Researcher: The target is a bacterial glycosyltransferase family 2 protein, possibly a single domain of it: MMDNFPSVSIVIVNLNGKHHLHDCFQSIQRLNYPKDKIEVILVDNGSTDGSVEYVSKKFSWVKLICN

The starting antibody Fv, with each chain numbered sequentially, is: VH: EVQLVQSGAEVKKPGESLKISCRGSGYKYINFWIGWVRQMPGKGLEWMGIIHFLTSDTRYSPSFQGQVTISADKSINTAYLQWSSLKASDTAMYYCARAEYIGLLEVLAFKYWGQGTLVTVSS VL: DIQMTQSPSSLSASVGDRVTITCRASQSISSYLNWYQQKPGKTPKLLIYAASYLYSGVPSRFSGSGSGTDFTLTISSLQPEDFATYYCQQVYDEDNLSFGQGTKVEIK

Structure prediction before any mutation:
């Protein structure tokens, strides 16, 4: 069971939640899970607080979908 | 799935301008890079430059700085490689490729490649 | 600029052989190295990323190792479809994503 690490997608929905994103993504990076087996997808629902720009620059490994 | 489709082969004369294209489809994610890679006949792969599709941040290999222009039109999911004045030494295959980070690794990788555009420049 | 040097430039091998290709960086690049395969007349494809991670859909006979300046791509048992040119690429310096010169693997 030591090597049973399925691929995981973490989907986060965002609307003007920029102030939460840093701690959220840092916590995900600190998970004790193989880093090649996690993807993180941010679904932004039209934020106006700079969320998309912030993530694209600071957390470039996060996949972005803009609705 | 992500697909990159490049414009067709070109036969040009020295001094002519050229703009070749790389159109993407299957894009859900908007934060990625498109890179251009030259392969001269019988030679290896040469990285020319890269553009971030969301931010338009553009970086060129020192060997190609000032020799080509890389650009993008987000409205039609297309990246471009452009010469203002072609030389015979520009005869090569040109690939576009989409680069992304894989997983939580901060390692950029060229995951998806276009089919290539053959450019022939001869008098 | 970071120079990437592959060895050998070409090799001949038989089906079933163990093949080892090396890539040396002119300075430390940590594990920021990818491997690509290009068959004659075809588009390159990603094999290995971050020195040792096998990309999805790539056969398990391919493996990568190394860190710092010295990296190795290994094919444990060469298959007919593996005759190709292999390229390493450093991605440590994202302002100059340089490739190695390539290693051609030919049928013996």
């Amino acid at each position: 069971m030591m090597d049973n690490f399925p691929s995981v997608s973490i989907v986060i929905v965002n609307l003007n939640g920029k102030h939460h994103l840093h701690d959220c993504f840092q916590s995900i990076q600190r998970l004790n899970y193989p880093k090649d087996k996690i993807e993180v997808i941010l679904v932004d629902n039209g934020s106006t607080d700079g969320s998309v720009e912030y993530v694209s620059k600071k957390f470039s490994w996060v996949k972005l979908i803009c609705n | 799935e992500v697909q990159l489709v490049q414009s067709g082969a070109e036969v040009k004369k020295p001094g002519e301008s050229l703009k070749i294209s790389c159109r993407g489809s299957g894009y859900k994610y908007i934060n990625f890079w498109i890179g251009w890679v030259r392969q001269m006949p019988g030679k290896g792969l040469e990285w020319m430059g890269i553009i971030h599709f969301l931010t338009s941040d553009t970086r060129y290999s020192p060997s190609f700085q000032g020799q080509v222009t890389i650009s993008a039109d987000k409205s039609i999911n297309t990246a471009y490689l452009q010469w203002s004045s072609l030389k015979a030494s520009d005869t090569a295959m040109y690939y576009c490729a989409r680069a992304e980070y894989i997983g939580l690794l901060e390692v950029l990788a060229f995951k998806y490649w276009g089919q290539g555009t053959l450019v022939t420049v001869s008098s | 600029d970071i120079q990437m040097t592959q060895s050998p430039s070409s090799l001949s091998a038989s089906v079933g052989d163990r093949v080892t290709i090396t890539c040396r960086a002119s300075q430390s690049i940590s594990s920021y190295l990818n491997w690509y395969q290009q068959k004659p007349g075809k588009t390159p494809k990603l094999l290995i990323y971050a020195a040792s991670y096998l990309y999805s859909g790539v056969p398990s006979r391919f493996s990568g190792s190394g860190s710092g300046t010295d990296f190795t791509l290994t094919i444990s048992s060469l298959q007919p479809e593996d005759f190709a040119t292999y390229y390493c690429q450093q991605v440590y310096d994202e302002d100059n994503l340089s490739f190695g010169q390539g290693t051609k693997v030919e049928i013996k």

Modeller: All the structures and shifts in binding discussed here are predictions rather than measurements.

Researcher: What comes of heavy I to L at position 30, heavy E to F at position 106 and light Y to F at position 53?

Modeller: Heavy I30 touches target L64 and C66, pairing backbones with the former. Heavy E106 hydrogen-bonds to target Q29 and touches W61, while light Y53 meets target D36. The mutant comes out far behind the starting design in the prediction. It has no reliable pose, so contacts cannot explain why.

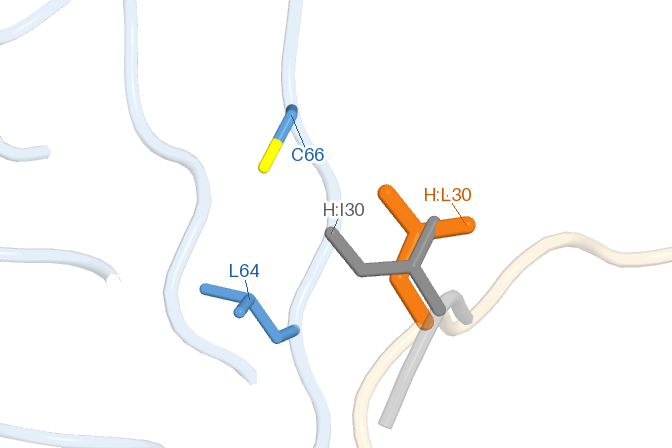
Heavy I to L at position 30 beside target L64 and C66, with the old side chain gray, the new orange and the target blue. Each close-up shows one of several predicted models, with close polar atoms joined by dashes; the text goes by what most predictions agree on, which may be fewer bonds.

Researcher: And heavy L to F at position 54, heavy L to E at position 105 and light Y to F at position 49?

Modeller: Heavy L54 grazes target V52, S56 and L64, heavy L105 rests on target K35 and D36, and light Y49 brushes that aspartate. The modelled interaction gets much weaker. Heavy F54 settles against target V52 and S56, but heavy E105 and light F49 both lose target D36, which may repel the glutamate.

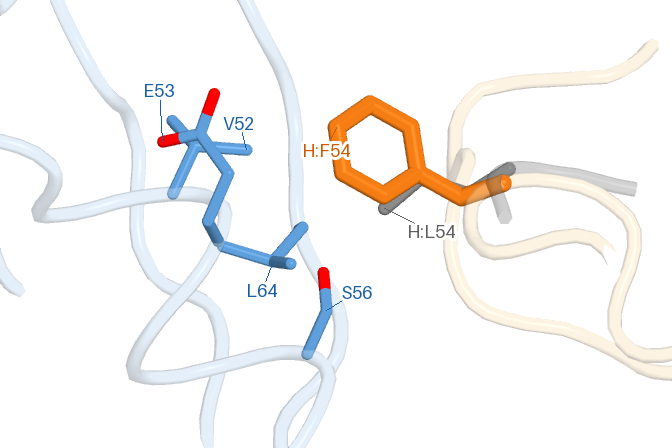
Heavy L to F at position 54 near target V52, S56 and L64.

Researcher: What about heavy D to E at position 57, E to D at position 100 and G to N at position 103?

Modeller: Heavy D57 has no stable contact, heavy E100 skims target K63, and heavy G103 skims target K35, I38 and W61. This mutant is about level in the prediction, so the starting design remains the incumbent. Heavy N103 hydrogen-bonds to target D36's backbone, without evident net benefit, and neither acid engages.

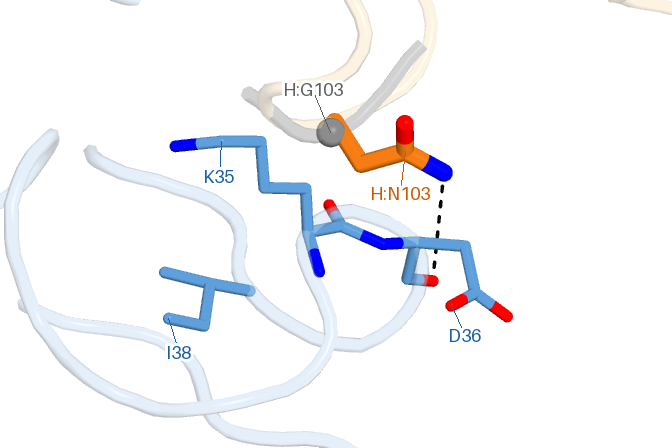
Heavy G to N at position 103 near target K35, D36 and I38.

Researcher: Take heavy N to S at position 31 and Y to W at position 101.

Modeller: Heavy N31 hydrogen-bonds to the backbone of target V62 and L64 and touches K63. Heavy Y101 lies against target S60 and W61. The pair comes out behind in the prediction. Heavy S31 loses target K63, but the other contacts persist, leaving the cause unclear.

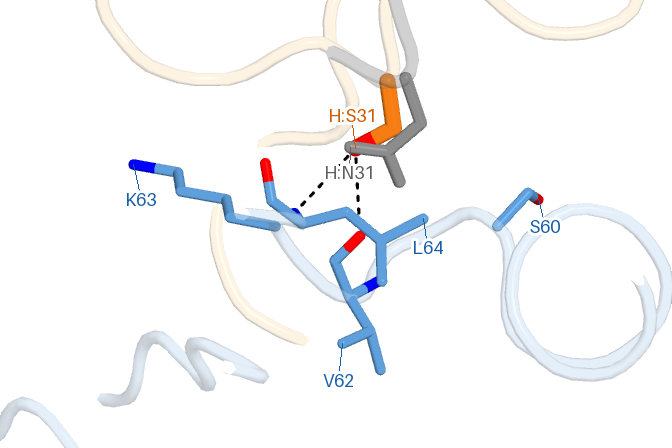
Heavy N to S at position 31 beside target V62, K63 and L64.

Researcher: How about heavy Y to H at position 101 with G to L at position 103?

Modeller: The tyrosine sits on target S60 and W61, and the glycine grazes target K35, I38 and W61. Here the modelled interaction gets weaker. Heavy H101 adds a hydrogen bond to target S60 and heavy L103 reaches target D36 and E39, but heavy L105 loses that aspartate. The added leucine may displace its neighbour.

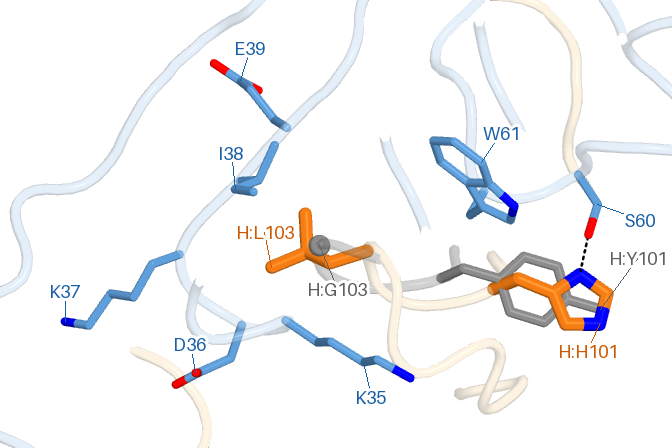
Heavy G to L at position 103 and Y to H at position 101 near target D36, E39, S60 and W61.

Researcher: And heavy N to L at position 31 with Y to P at position 101?

Modeller: The asparagine bonds to the target backbone at V62 and L64, and the tyrosine covers target S60 and W61. Predicted binding is essentially unchanged. Heavy L31 meets target V55, S56 and L64, while heavy P101 keeps only target W61. New packing may offset the lost hydrogen bonds.

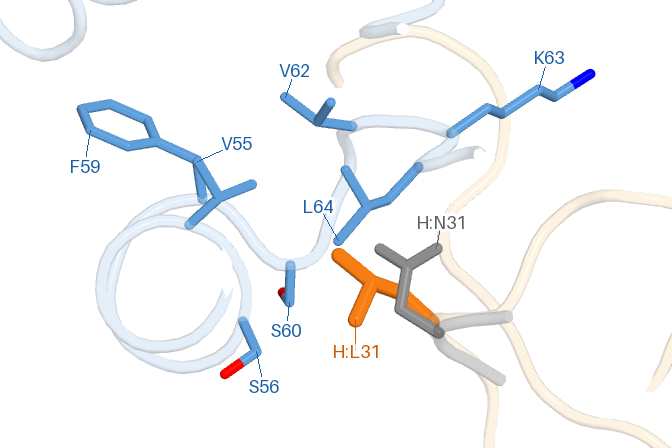
Heavy N to L at position 31 near target V55, S56 and L64.

Researcher: What follows from heavy T to H at position 55 and L to M at position 104?

Modeller: Heavy T55 only brushes target S56. Heavy L104 nestles among target I28, K35, I38 and W61, pairing backbones with the lysine. The mutant comes out ahead in the prediction and becomes the incumbent. Heavy H55 leans on target S56 and K57, and heavy M104 adds target Q29 to leucine's contacts. Flexible methionine may fit this largely hydrophobic pocket better, though either change could be responsible.

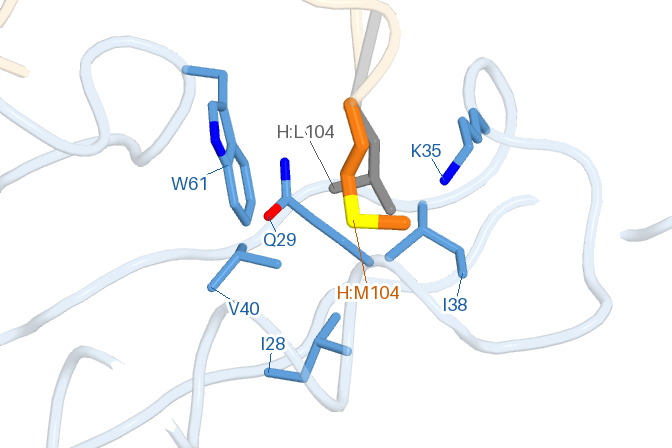
Heavy L to M at position 104 among target I28, Q29, K35, I38 and W61.

Researcher: Consider heavy Y to E at position 29, N to D at position 31 and M to L at position 104.

Modeller: Heavy Y29 lies on target I41, K63 and I65. Heavy N31 now bonds to the backbone of target S60 and V62, and heavy M104 fills the pocket. The modelled interaction gets far weaker, with no dependable pose. Placing two acids near backbone carbonyls could be costly, but the return to leucine confounds that guess.

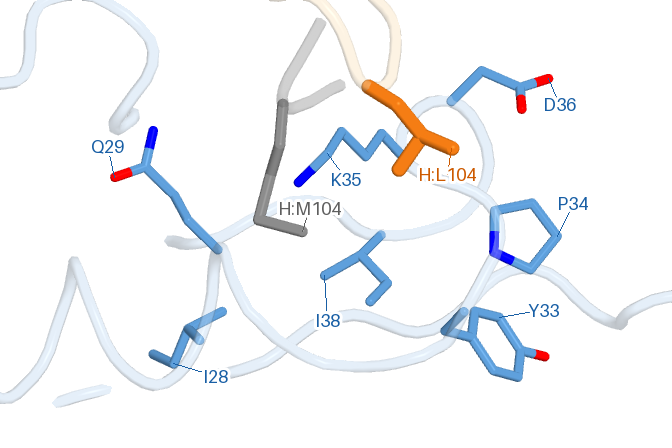
Heavy M to L at position 104, laid onto the incumbent's pose, near target I28, Q29, K35 and I38.

Researcher: What about heavy E to D at position 106 and light Y to Q at position 53?

Modeller: The glutamate reaches target Q29 and W61, and the tyrosine rests on target D36. In the prediction, this mutant comes out behind. Heavy D106 loses both partners, plausibly because it is shorter. Light Q53 hardly reaches target D36, although light Y49 gains a hydrogen bond there.

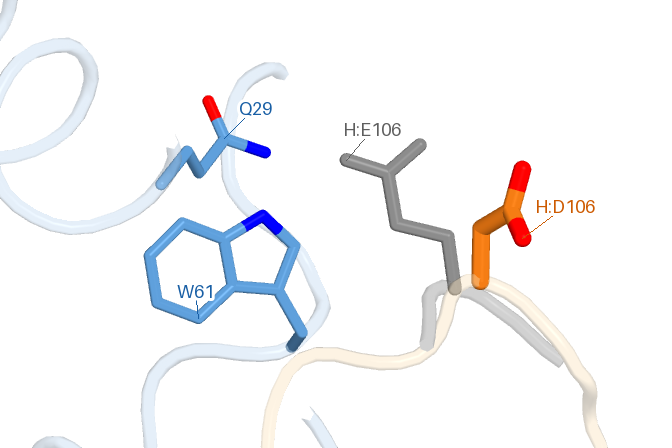
Heavy E to D at position 106 near target Q29 and W61.

Researcher: And heavy Y to Q at position 29 with light Y to N at position 49?

Modeller: Heavy Y29 covers target I41, K63 and I65, while light Y49 skims target D36. The modelled interaction gets stronger, and both changes carry forward. Heavy Q29 keeps target K63 and hydrogen-bonds to target L64's backbone, though heavy N31 stops touching that leucine. Light N49 makes no lasting contact. A neutral amide may suit this strand's exposed backbone, but its effect is not isolated.

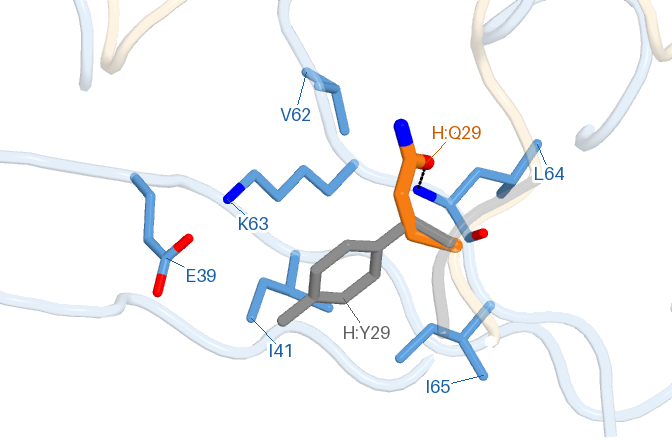
Heavy Y to Q at position 29 beside target I41, K63, L64 and I65.

Researcher: How do heavy L to E at position 54 and L to T at position 105 fare?

Modeller: The first leucine grazes target V52, S56 and L64, and the second touches target K35 and D36. The mutant comes out far behind the incumbent in the prediction. Heavy E54 loses contact, while heavy T105 keeps both partners. Reduced hydrophobic cover at either site might be responsible.

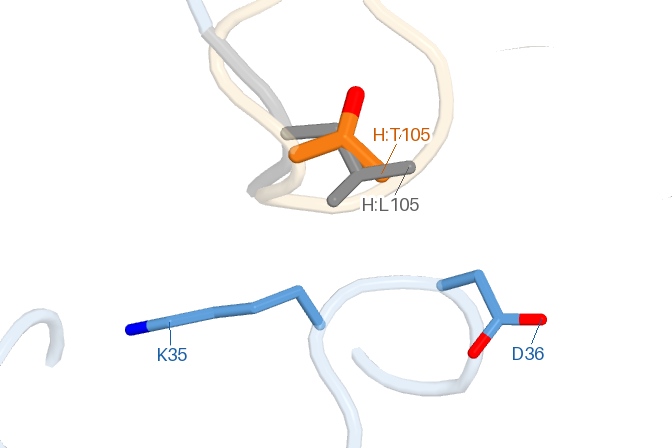
Heavy L to T at position 105 beside target K35 and D36.

Researcher: Take heavy K to T at position 28, F to Y at position 53 and Y to N at position 101.

Modeller: Heavy K28 brushes target L64 and I65, heavy F53 has no stable contact, and heavy Y101 lies on target S60 and W61. This one comes out ahead in the prediction, making it the incumbent. Heavy N101 keeps both partners and hydrogen-bonds to the serine, while the other two positions gain no contacts. Heavy N31 also regains target L64, and heavy M104 reaches target V40. The loops may settle better overall, since the same bond from histidine did not ensure a gain.

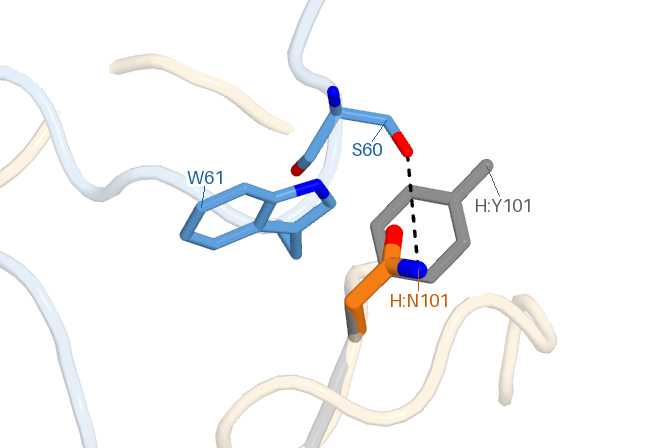
Heavy Y to N at position 101 beside target S60 and W61.

Researcher: What of heavy N to I at position 31 and E to R at position 100?

Modeller: Heavy N31 bonds to the backbone of target F59 and V62, and heavy E100 has no steady partner. The modelled interaction gets much weaker. Heavy I31 touches target S56, S60 and L64 without hydrogen bonds, and heavy R100 bonds to the backbone of target S60 and W61. Heavy Q29 and N101 lose their hydrogen bonds to the target, suggesting wider disruption.

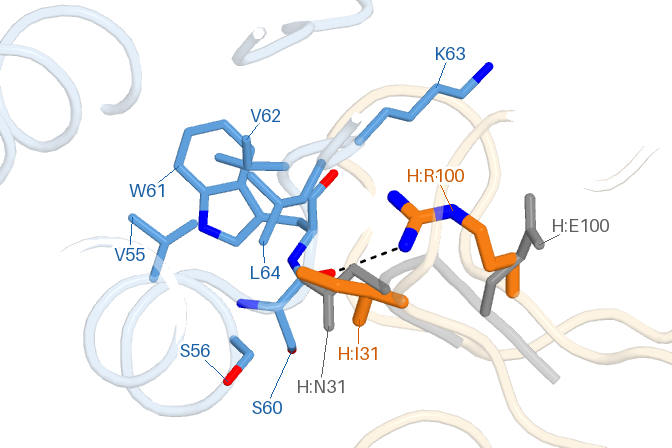
Heavy N to I at position 31 and E to R at position 100 near target S56, S60, W61 and L64.

Researcher: And heavy I to M at position 30, I to K at position 102 and L to Y at position 105?

Modeller: Heavy I30 sits on target L64 and C66, heavy I102 skims target K35, and heavy L105 covers target K35 and D36. The prediction puts this mutant far behind. Without a trustworthy pose, repulsion between the new lysine and target K35 is only conjecture.

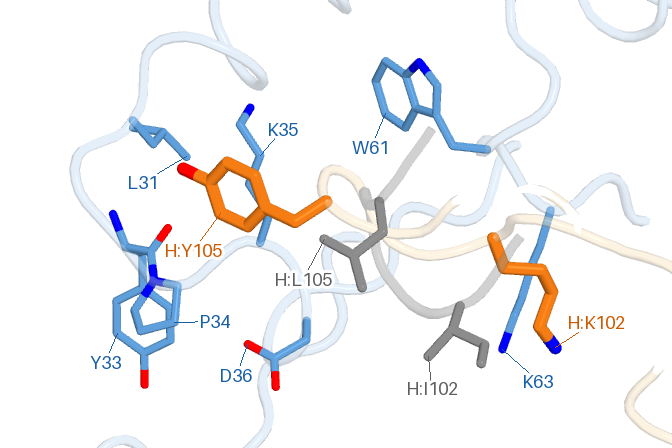
Heavy L to Y at position 105 and I to K at position 102, laid onto the incumbent's pose, near target K35 and D36.

Researcher: What happens with heavy G to F at position 103 and M to Y at position 104?

Modeller: The glycine grazes target K35, I38 and W61. The methionine contacts those plus target I28, Q29 and V40. The modelled interaction gets far weaker. Heavy F103 meets target K35 and I38, while heavy Y104 hydrogen-bonds to target L31 and K35 but loses I28, I38, V40 and W61. Two rings may be too bulky here.

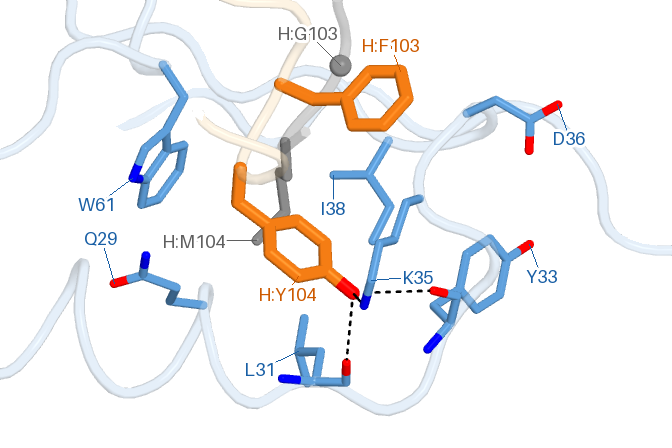
Heavy M to Y at position 104 and G to F at position 103 near target Q29, L31, K35 and I38.

Researcher: Which design is best overall?

Modeller: The incumbent with heavy T28, Q29, Y53, H55, N101 and M104 and light N49 comes out far ahead of the start in the prediction, with a confidently modelled interface: VH: EVQLVQSGAEVKKPGESLKISCRGSGYTQINFWIGWVRQMPGKGLEWMGIIHYLHSDTRYSPSFQGQVTISADKSINTAYLQWSSLKASDTAMYYCARAENIGMLEVLAFKYWGQGTLVTVSS VL: DIQMTQSPSSLSASVGDRVTITCRASQSISSYLNWYQQKPGKTPKLLINAASYLYSGVPSRFSGSGSGTDFTLTISSLQPEDFATYYCQQVYDEDNLSFGQGTKVEIK

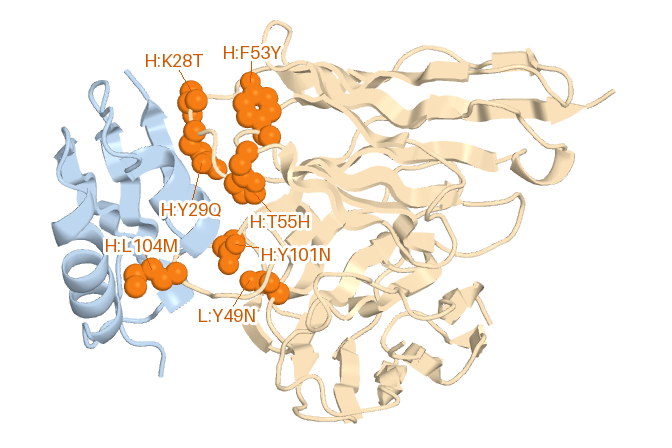
The final complex, with the target pale blue, the binder pale orange and side chains that differ from the start as orange spheres.

Researcher: So what does this target want from a binder?

Modeller: The changes come in groups, so individual preferences are inferences. Along target F59 to C66, the predictions favor hydrogen bonding through neutral amides at heavy 29, 31 and 101, with heavy I30 pairing against the strand. Leucine at heavy 31 with proline at 101 is tolerated too. They favor a flexible hydrophobic side chain at heavy 104 for the pocket around target I28, I38 and W61, flanked by glycine at heavy 103 and leucine at 105. Around these, they favor heavy H55 on target S56 and K57, heavy E106 reaching target Q29, and light Y53 on target D36.

The predictions argue against acids at heavy 29, 31, 54 and 105, positive charges at heavy 100 and 102, bulky rings at heavy 103 and 104, and shortening heavy E106. A new contact seems to help little when it displaces those of its neighbours.